The antibody Fv in this run covered a patch of the RNA chaperone Hfq from Desulfomonile tiedjei made up of the end of a helix, the neighbouring strands and loops, and a stretch near the C-terminus. All structures and effects on binding were computed, and none was tested by experiment.

Target sequence: MPKTHFNIQDQFLNQVRKARIEVEVLLLSGDSIKGYVRSFDSFCIIIEDHDDIKLVYKHALSLIRAAEPGAKIPGLV

Starting Fv: VH: QVQLVQSGAEVKKPGASVKVSCKASGYTFTAYYIHWVRQAPGQGLEWIGKIRPEDGKAHFNQKFEDRATLTVDRSTSTVYMELSSLRSEDTAVYYCAKLPTGDLDYWGQGTTVTVSS VL: DIQMTQSPSSLSASVGDRVTITCRTSGNDDDPVAWYQQKPGKAPKLLIYNNKYLADAVPSRFSGSGSGTDYTLTISSLQPEDFATYYCQHRELSVYTFGGGTKVEIK

Folding the sequences together gives this model.
């Protein structure tokens, strides 16, 4: 087990960002958005889809998944 | 099983347009991009663009942005690639493909487009 | 758009040889690279995805490596069925780019 601050959220977000995996973000409102994780911090995620850039607040989302079912996300343990 | 079946060969004159179809089956059509790739005789692979069938959003290689159009008919699970203002250098085999970010790819059989005077 | 410079454009090798093919990108560092094999008259087939992971049913003699702008495909011991053309492919968000290809021939 790592001694550092293991953060499942950061691990997931980093892996989809590095592998350039398009994600679908489901909001608590029931809406969804698709795009690529450009960057994130403790509170927010920047999602980019072509020219459309959105700042998503982590507290307003339900889940994040690969936009294409069965996408392989390398490096997840 | 996943299948991508393309329309038949086309012979066109310079300046005309060609529209190639790609009918998908065996998977959830709207969930995956369909890509178009061409290969001129004796040449390498050239990516043309891709389309997201769910909303019809397309992305293109800059080289083709002015001449290529990708469309989708969700009711028939079919994608269309149209290339306008054809030139002799557009003579190629055109493939549609399902190119996921994972470990499996699927390709259509290819459509030969010949542009000649 | 991203450019992929693939080298060599062709090579001759014998069964059992170690073959190395390289690609260099002009794009962003650490963007995913894939490798495809194509035999005459056939559609391409995925070999390697995300730089180094073997695609389904690909023999372990194939391997990929690299990071930043430089990537390699290696065939550790060339087999008769490996004589084909190989393409690298860079993926940046919404844009895909193929290298020029490397034809691997007998001799």
């Amino acid at each position: 087990m790592p001694k550092t601050h293991f953060n499942i959220q950061d691990q997931f977000l980093n892996q989809v960002r590095k592998a350039r995996i398009e994600v679908e973000v489901l909001l608590l409102s029931g809406d969804s958005i698709k795009g690529y994780v450009r960057s994130f911090d403790s509170f927010c995620i920047i999602i980019e889809d072509h020219d459309d850039i959105k700042l998503v607040y982590k507290h307003a989302l339900s889940l994040i998944r690969a936009a294409e079912p069965g996408a392989k996300i390398p490096g997840l343990v | 099983q996943v299948q991508l079946v393309q329309s038949g060969a086309e012979v066109k004159k310079p300046g005309a347009s060609v529209k190639v179809s790609c009918k998908a089956s065996g998977y959830t059509f709207t969930a995956y991009y369909i890509h178009w790739v061409r290969q001129a005789p004796g040449q390498g692979l050239e990516w043309i663009g891709k389309i997201r069938p769910e909303d019809g959003k397309a992305h293109f290689n800059q080289k083709f942005e002015d001449r290529a159009t990708l469309t989708v008919d969700r009711s028939t699970s079919t994608v269309y690639m149209e290339l306008s203002s054809l030139r002799s250098e557009d003579t190629a085999v055109y493939y549609c493909a399902k190119l996921p970010t994972g470990d499996l790819d699927y390709w259509g059989q290819g459509t030969t487009v010949t542009v000649s005077s | 758009d991203i450019q992929m410079t693939q080298s060599p454009s062709s090579l001759s090798a014998s069964v059992g040889d170690r073959v190395t093919i390289t690609c260099r990108t002009s794009g962003n560092d650490d963007d995913p690279v894939a490798w495809y094999q194509q035999k005459p008259g056939k559609a391409p087939k995925l070999l390697i995805y995300n730089n180094k992971y073997l695609a389904d049913a690909v023999p372990s003699r194939f391997s990929g490596s690299g990071s930043g702008t430089d990537y390699t495909l290696t065939i550790s011991s060339l087999q008769p069925e490996d004589f084909a053309t190989y393409y690298c492919q860079h993926r940046e968000l919404s844009v895909y780019t193929f290298g020029g290809g490397t034809k691997v021939e007998i001799k």

Binder residues carry H: or L: for the heavy or light chain, numbered sequentially along each, and unprefixed residues belong to Hfq. Each candidate was made from, and compared with, the best design up to that point, the template.

The first candidate changed L:proline 32 to glutamate and L:arginine 91 to aspartate, and its predicted affinity fell. In the template, L:Pro32 of CDR-L1 lay against Ala19 and Arg20, while L:Arg91 of CDR-L3 hydrogen-bonded to their backbone. The candidate could not be placed reliably. Aspartate cannot donate those bonds, a plausible cause, although the mutations were not separated.

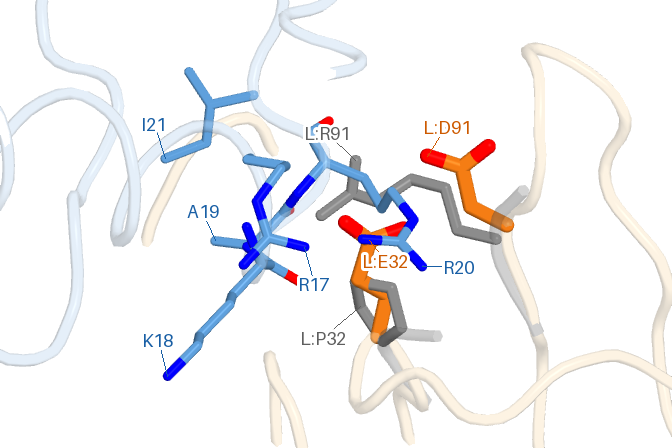
L:proline 32 to glutamate and L:arginine 91 to aspartate, overlaid on the template's pose near Ala19 and Arg20, with old side chains gray, new ones orange and target residues blue. Dashes in these pictures mark polar contacts in a single prediction; only those that persist from model to model count as bonds in the text.

The substitution of L:aspartate 31 to asparagine was neutral for predicted affinity. A salt bridge to Arg20 became a hydrogen bond, suggesting that the charge was dispensable. The template was unchanged.

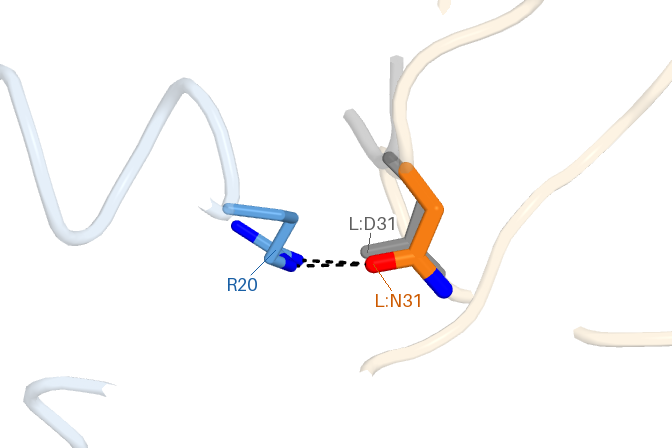
L:aspartate 31 to asparagine, beside Arg20.

Changing L:proline 32 to alanine and L:leucine 93 to glycine kept modelled binding steady. L:Ala32 only grazed Ala19, and L:Gly93 lost the leucine's packing and backbone hydrogen bond with Tyr36. The contacts did not explain why these losses were tolerated, and neither mutation was kept.

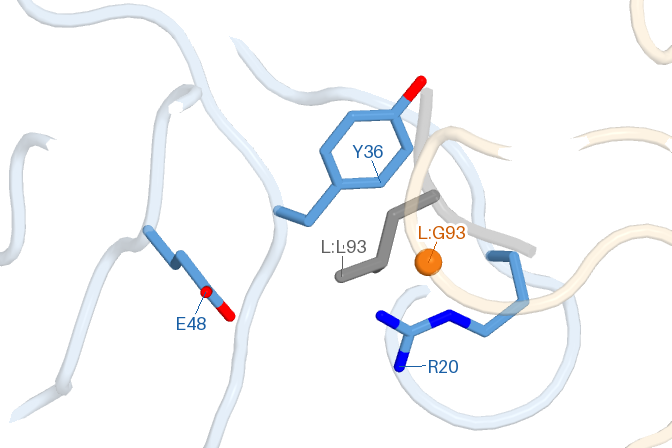
L:leucine 93 to glycine, near Arg20 and Tyr36.

Set against the template, L:leucine 93 to isoleucine was predicted to bind better. This CDR-L3 residue still packed on Tyr36, though without the backbone hydrogen bond. The beta-branched side chain may have fitted the ring better or steadied the loop. It became the template.

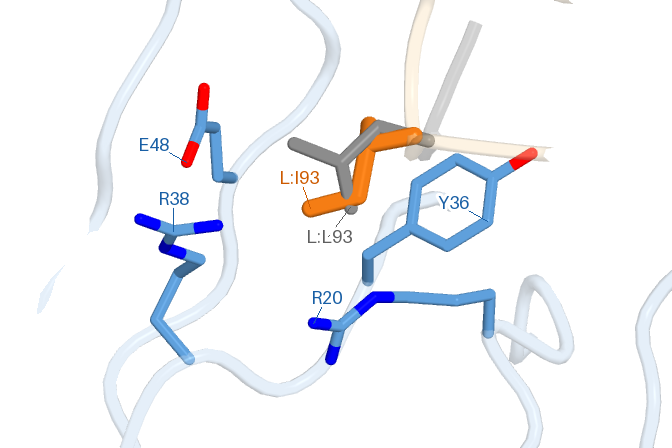
L:leucine 93 to isoleucine, among Arg20, Tyr36, Arg38 and Glu48.

By the model's reckoning, H:threonine 101 to serine bound about as well as the template. The CDR-H3 threonine had only brushed Arg20, Ile21, Glu68, Ala71 and Lys72. Serine hydrogen-bonded to Glu68, and L:Asn50 came to rest on Pro74, but with no net benefit the mutation was dropped.

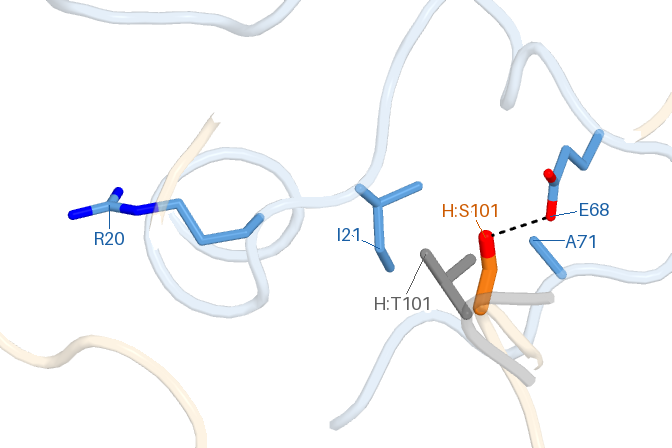
H:threonine 101 to serine, near Ile21, Glu68 and Ala71.

With H:alanine 31 changed to aspartate, expected affinity increased. Both residues packed on Pro69 from CDR-H1 and no salt bridge appeared, so the contacts left the gain unexplained. The aspartate was carried forward.

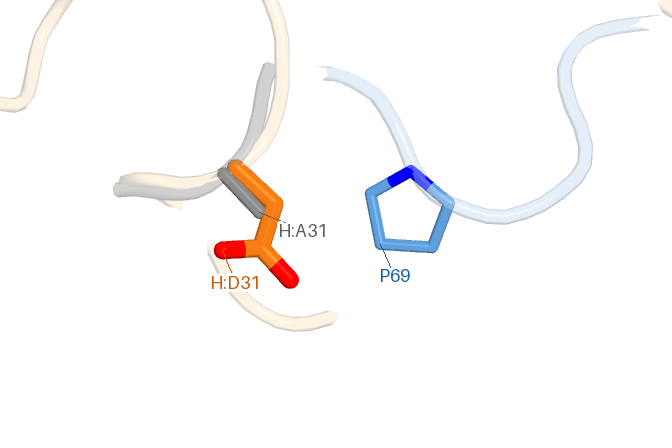
H:alanine 31 to aspartate, beside Pro69.

The pairing of H:threonine 101 to serine with L:valine 33 to isoleucine had no clear effect on predicted affinity. This time the serine made only glancing contacts, and neither residue at L:33 engaged Hfq. L:Arg91 lost its bond to Ala19 but held the one to Arg20. The template stayed.

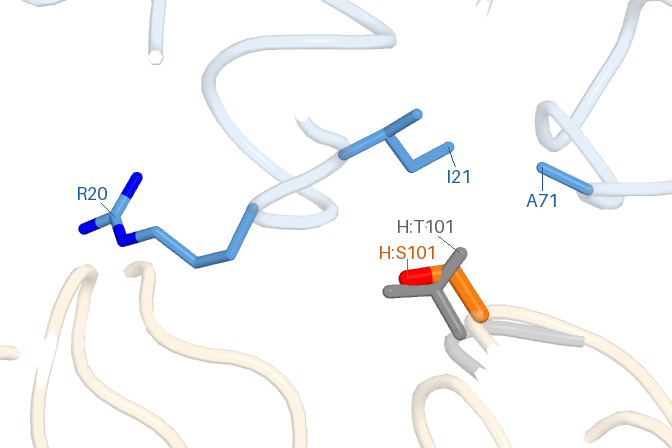
H:threonine 101 to serine, near Arg20, Ile21 and Ala71.

Next, H:threonine 101 to tyrosine, L:aspartate 31 to tryptophan and L:arginine 91 to glycine together lowered computed binding sharply. No trustworthy pose emerged. The candidate had given up the side chains that held Arg20 and the adjacent backbone while adding bulky rings, and the blame could not be apportioned.

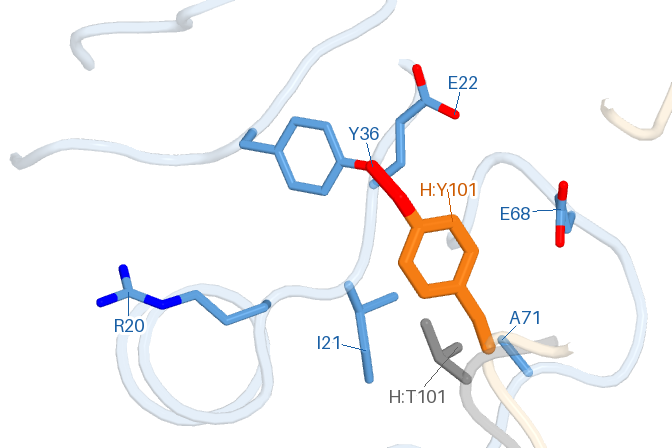
H:threonine 101 to tyrosine, with Arg20, Ile21, Glu22 and Glu68.

Compared with the template, the candidate carrying H:leucine 99 to threonine and H:proline 100 to leucine proved superior in the model. Neither original residue had a steady contact. Now H:Thr99 and the backbone of H:Thr101 hydrogen-bonded to Glu68, and H:Leu100 skimmed the stretch from Glu68 to Ala71. H:Tyr33 lost its bond to Glu68, H:Lys50 switched from Tyr36 to His50, and H:Asp55 was no longer close to the like-charged Asp49. A hydroxyl suits a carboxylate, and removing proline may have let CDR-H3 adjust. Both mutations were adopted.

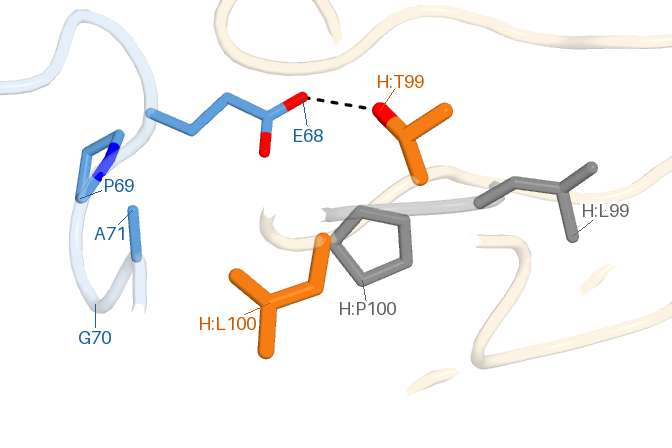
H:leucine 99 to threonine and H:proline 100 to leucine, along Glu68, Pro69, Gly70 and Ala71.

On this new template, the model judged H:threonine 101 to serine an equally good binder. Serine preserved the hydrogen bonds to Glu68 and the Lys72 backbone but lost the packing on Ile21 and Lys72, so the methyl group apparently mattered little. Threonine remained.

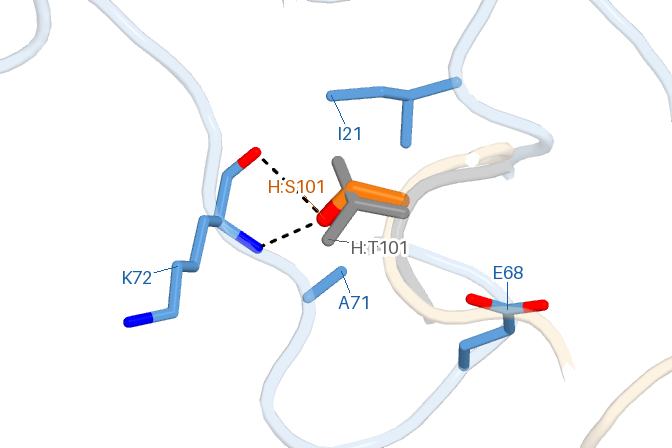
H:threonine 101 to serine, among Ile21, Glu68, Ala71 and Lys72.

When H:aspartate 31 went to glycine and L:proline 32 to phenylalanine, predicted affinity decreased. Glycine lost the packing on Pro69. The phenylalanine lay on Lys18, Ala19 and Pro74 but left Arg20, and the salt bridge from L:Asp31 to Arg20 disappeared. Either mutation could have been responsible, and both were discarded.

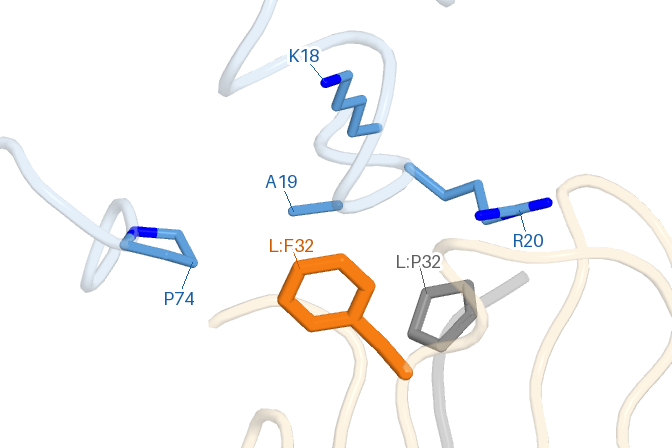
L:proline 32 to phenylalanine, with Lys18, Ala19, Arg20 and Pro74.

The substitutions H:glycine 102 to aspartate, L:asparagine 50 to phenylalanine and L:serine 94 to tyrosine greatly reduced modelled affinity. L:Phe50 extended its packing from Pro74 to Ala19 and Ile21, and L:Tyr94 engaged Tyr36 and His50, while H:Lys50 and L:Ile93 lost His50. H:Asp102, however, sat close to Glu68. Repulsion there may have outweighed the added packing, though it was not tested alone.

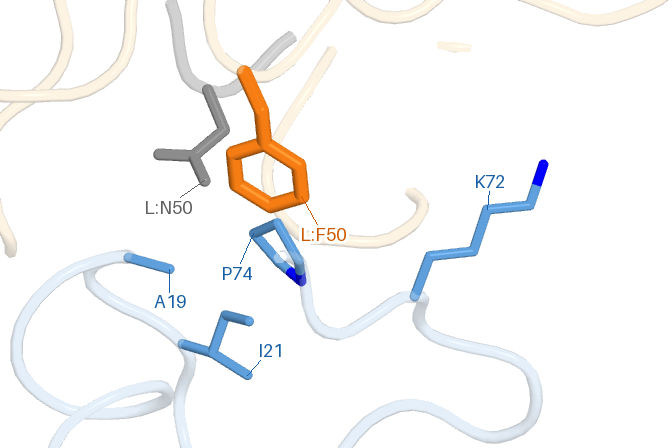
L:asparagine 50 to phenylalanine, with Ala19, Ile21, Lys72 and Pro74.

Here L:arginine 91 to valine, by itself, lowered predicted binding steeply. Valine scarcely reached Arg20 and could not bond to the backbone of Ala19 or Arg20. H:Thr99 also lost its bond to Glu68, and H:Thr101 its bond to Lys72. The arginine, which stayed, seemed to anchor more than its own corner of the interface.

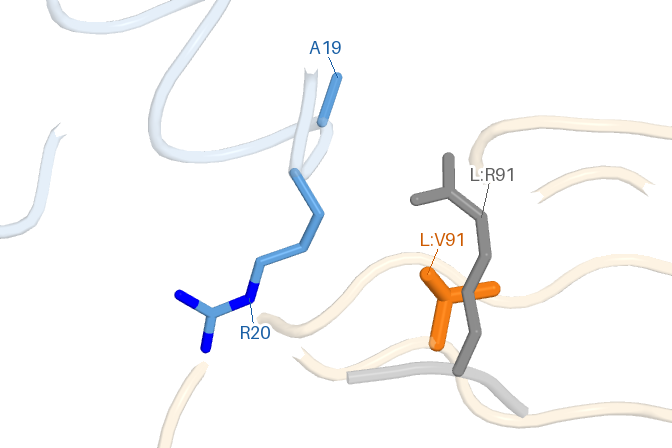
L:arginine 91 to valine, beside Ala19 and Arg20.

Set beside the template, H:lysine 57 to glutamate with H:threonine 101 to tyrosine was computed to be inferior. The tyrosine packed broadly on Ile21 and the loop from Glu68 to Pro74. In CDR-H2, where the lysine had lacked a steady contact in this template, H:Glu57 lay near Asp49, and H:Arg52 lost its salt bridge to that residue. Charge repulsion was a likely cause, but the tyrosine could not be cleared.

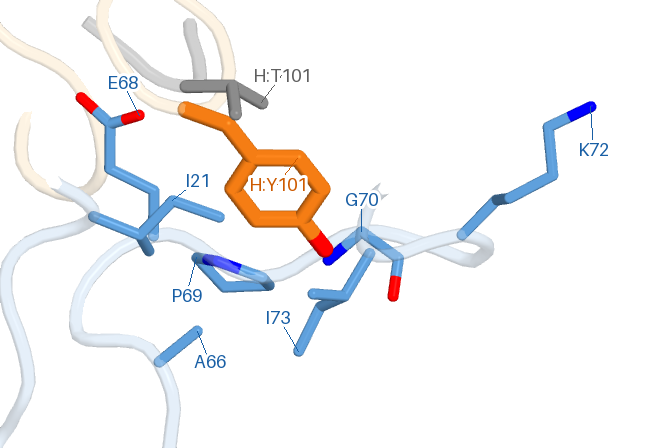
H:threonine 101 to tyrosine, with Ile21, Glu68, Gly70, Lys72 and Ile73.

By the model's estimate, combining H:phenylalanine 29 to leucine, H:threonine 101 to serine and L:proline 32 to valine gave a stronger binder. H:29 stayed off the target, and serine retained the threonine's hydrogen bonds. L:Val32 packed on Ala19, and L:Asp31 released Arg20, while L:Asp30 gained a salt bridge to Arg17 and a backbone hydrogen bond to Arg20. H:Tyr33 also met His50. Since serine alone had been neutral, a rearranged CDR-L1 was a reasonable but unproven explanation. All three entered the template.

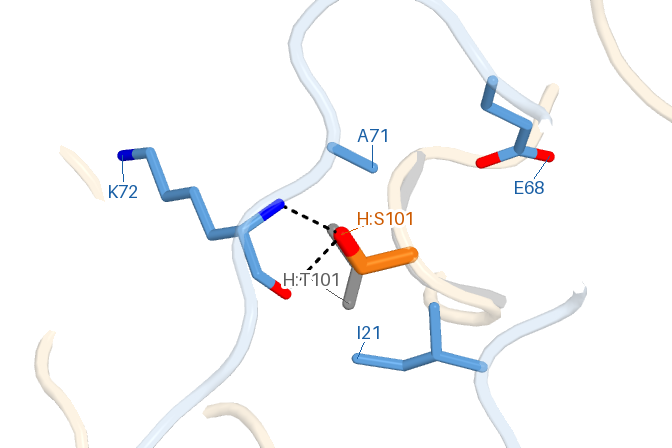
H:threonine 101 to serine, with Ile21, Glu68, Ala71 and Lys72.

With L:arginine 91 changed to leucine, expected affinity dropped heavily. The bonds to the Ala19 and Arg20 backbone vanished, and new packing of L:Val32 on Arg20 did not compensate. Like valine, leucine presumably lacked the necessary reach and hydrogen-bond donors, and arginine was retained.

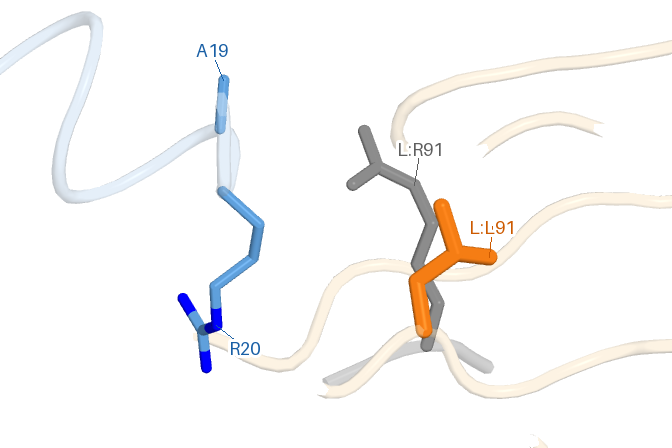
L:arginine 91 to leucine, beside Ala19 and Arg20.

The substitutions H:threonine 99 to serine and L:aspartate 31 to asparagine enhanced predicted affinity. Serine kept the hydrogen bond to Glu68, and L:31 had no steady contact before or after. H:Tyr33 and H:Lys50 left His50 and regained their bonds to Glu68 and Tyr36 respectively, although H:Asp55 again approached Asp49. These exchanges did not clearly account for the gain. Both mutations were kept.

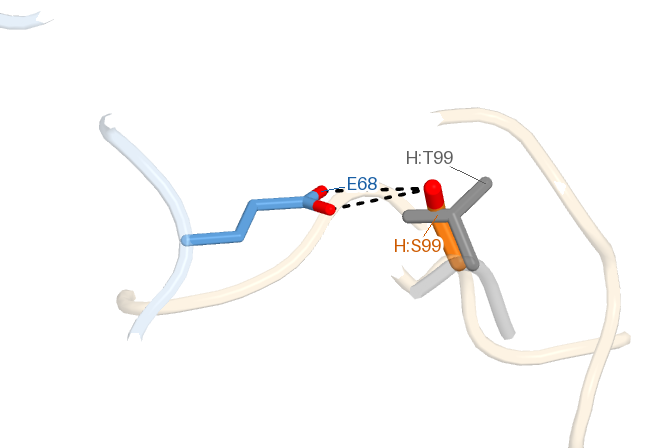
H:threonine 99 to serine, beside Glu68.

That candidate was the best of the run, with a confidently modelled interface and predicted binding far better than at the start. It carried H:Leu29, H:Asp31, H:Ser99, H:Leu100, H:Ser101, L:Asn31, L:Val32 and L:Ile93.

Final Fv: VH: QVQLVQSGAEVKKPGASVKVSCKASGYTLTDYYIHWVRQAPGQGLEWIGKIRPEDGKAHFNQKFEDRATLTVDRSTSTVYMELSSLRSEDTAVYYCAKSLSGDLDYWGQGTTVTVSS VL: DIQMTQSPSSLSASVGDRVTITCRTSGNDDNVVAWYQQKPGKAPKLLIYNNKYLADAVPSRFSGSGSGTDYTLTISSLQPEDFATYYCQHREISVYTFGGGTKVEIK

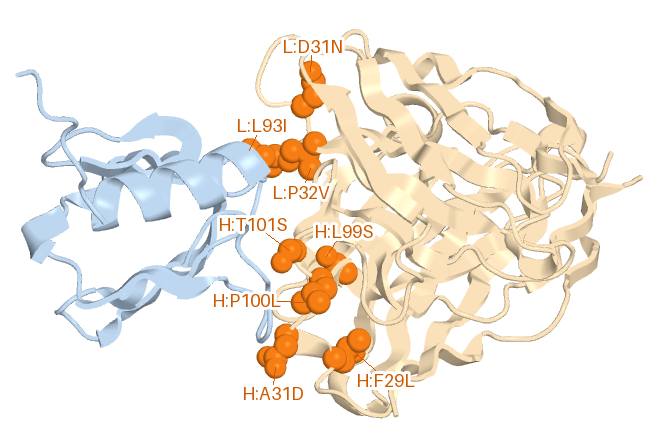
The final complex, with Hfq pale blue, the Fv pale orange and side chains that differ from the start as orange spheres.

For this surface, the predictions most clearly favored arginine at L:91, donating hydrogen bonds to the backbone of Ala19 and Arg20; every candidate that replaced it fared worse. They also favored small hydroxyl residues at H:99 and H:101 around Glu68, accompanied by leucine at H:100 on Ala71, along with isoleucine at L:93 on Tyr36, aspartate at H:31 by Pro69 and a compact side chain at L:32 on Ala19.

The remaining contacts in the final model, mostly not tested individually, were largely a matter of matching charges. H:Arg52 and H:Lys57 served the acidic patch of Glu22 and Asp49, while H:Glu54, L:Asp30, L:Asp56 and L:Glu92 met Lys34, Arg17, Lys72 and Arg20 respectively. H:Tyr32, H:Tyr33 and L:Tyr53 laid rings on Pro69, Glu22 and Pro74. The predictions argued against new acids beside Glu68 or Asp49, and gave no support to extra aromatic bulk, although both lessons came from combined mutations in which no single change could be blamed.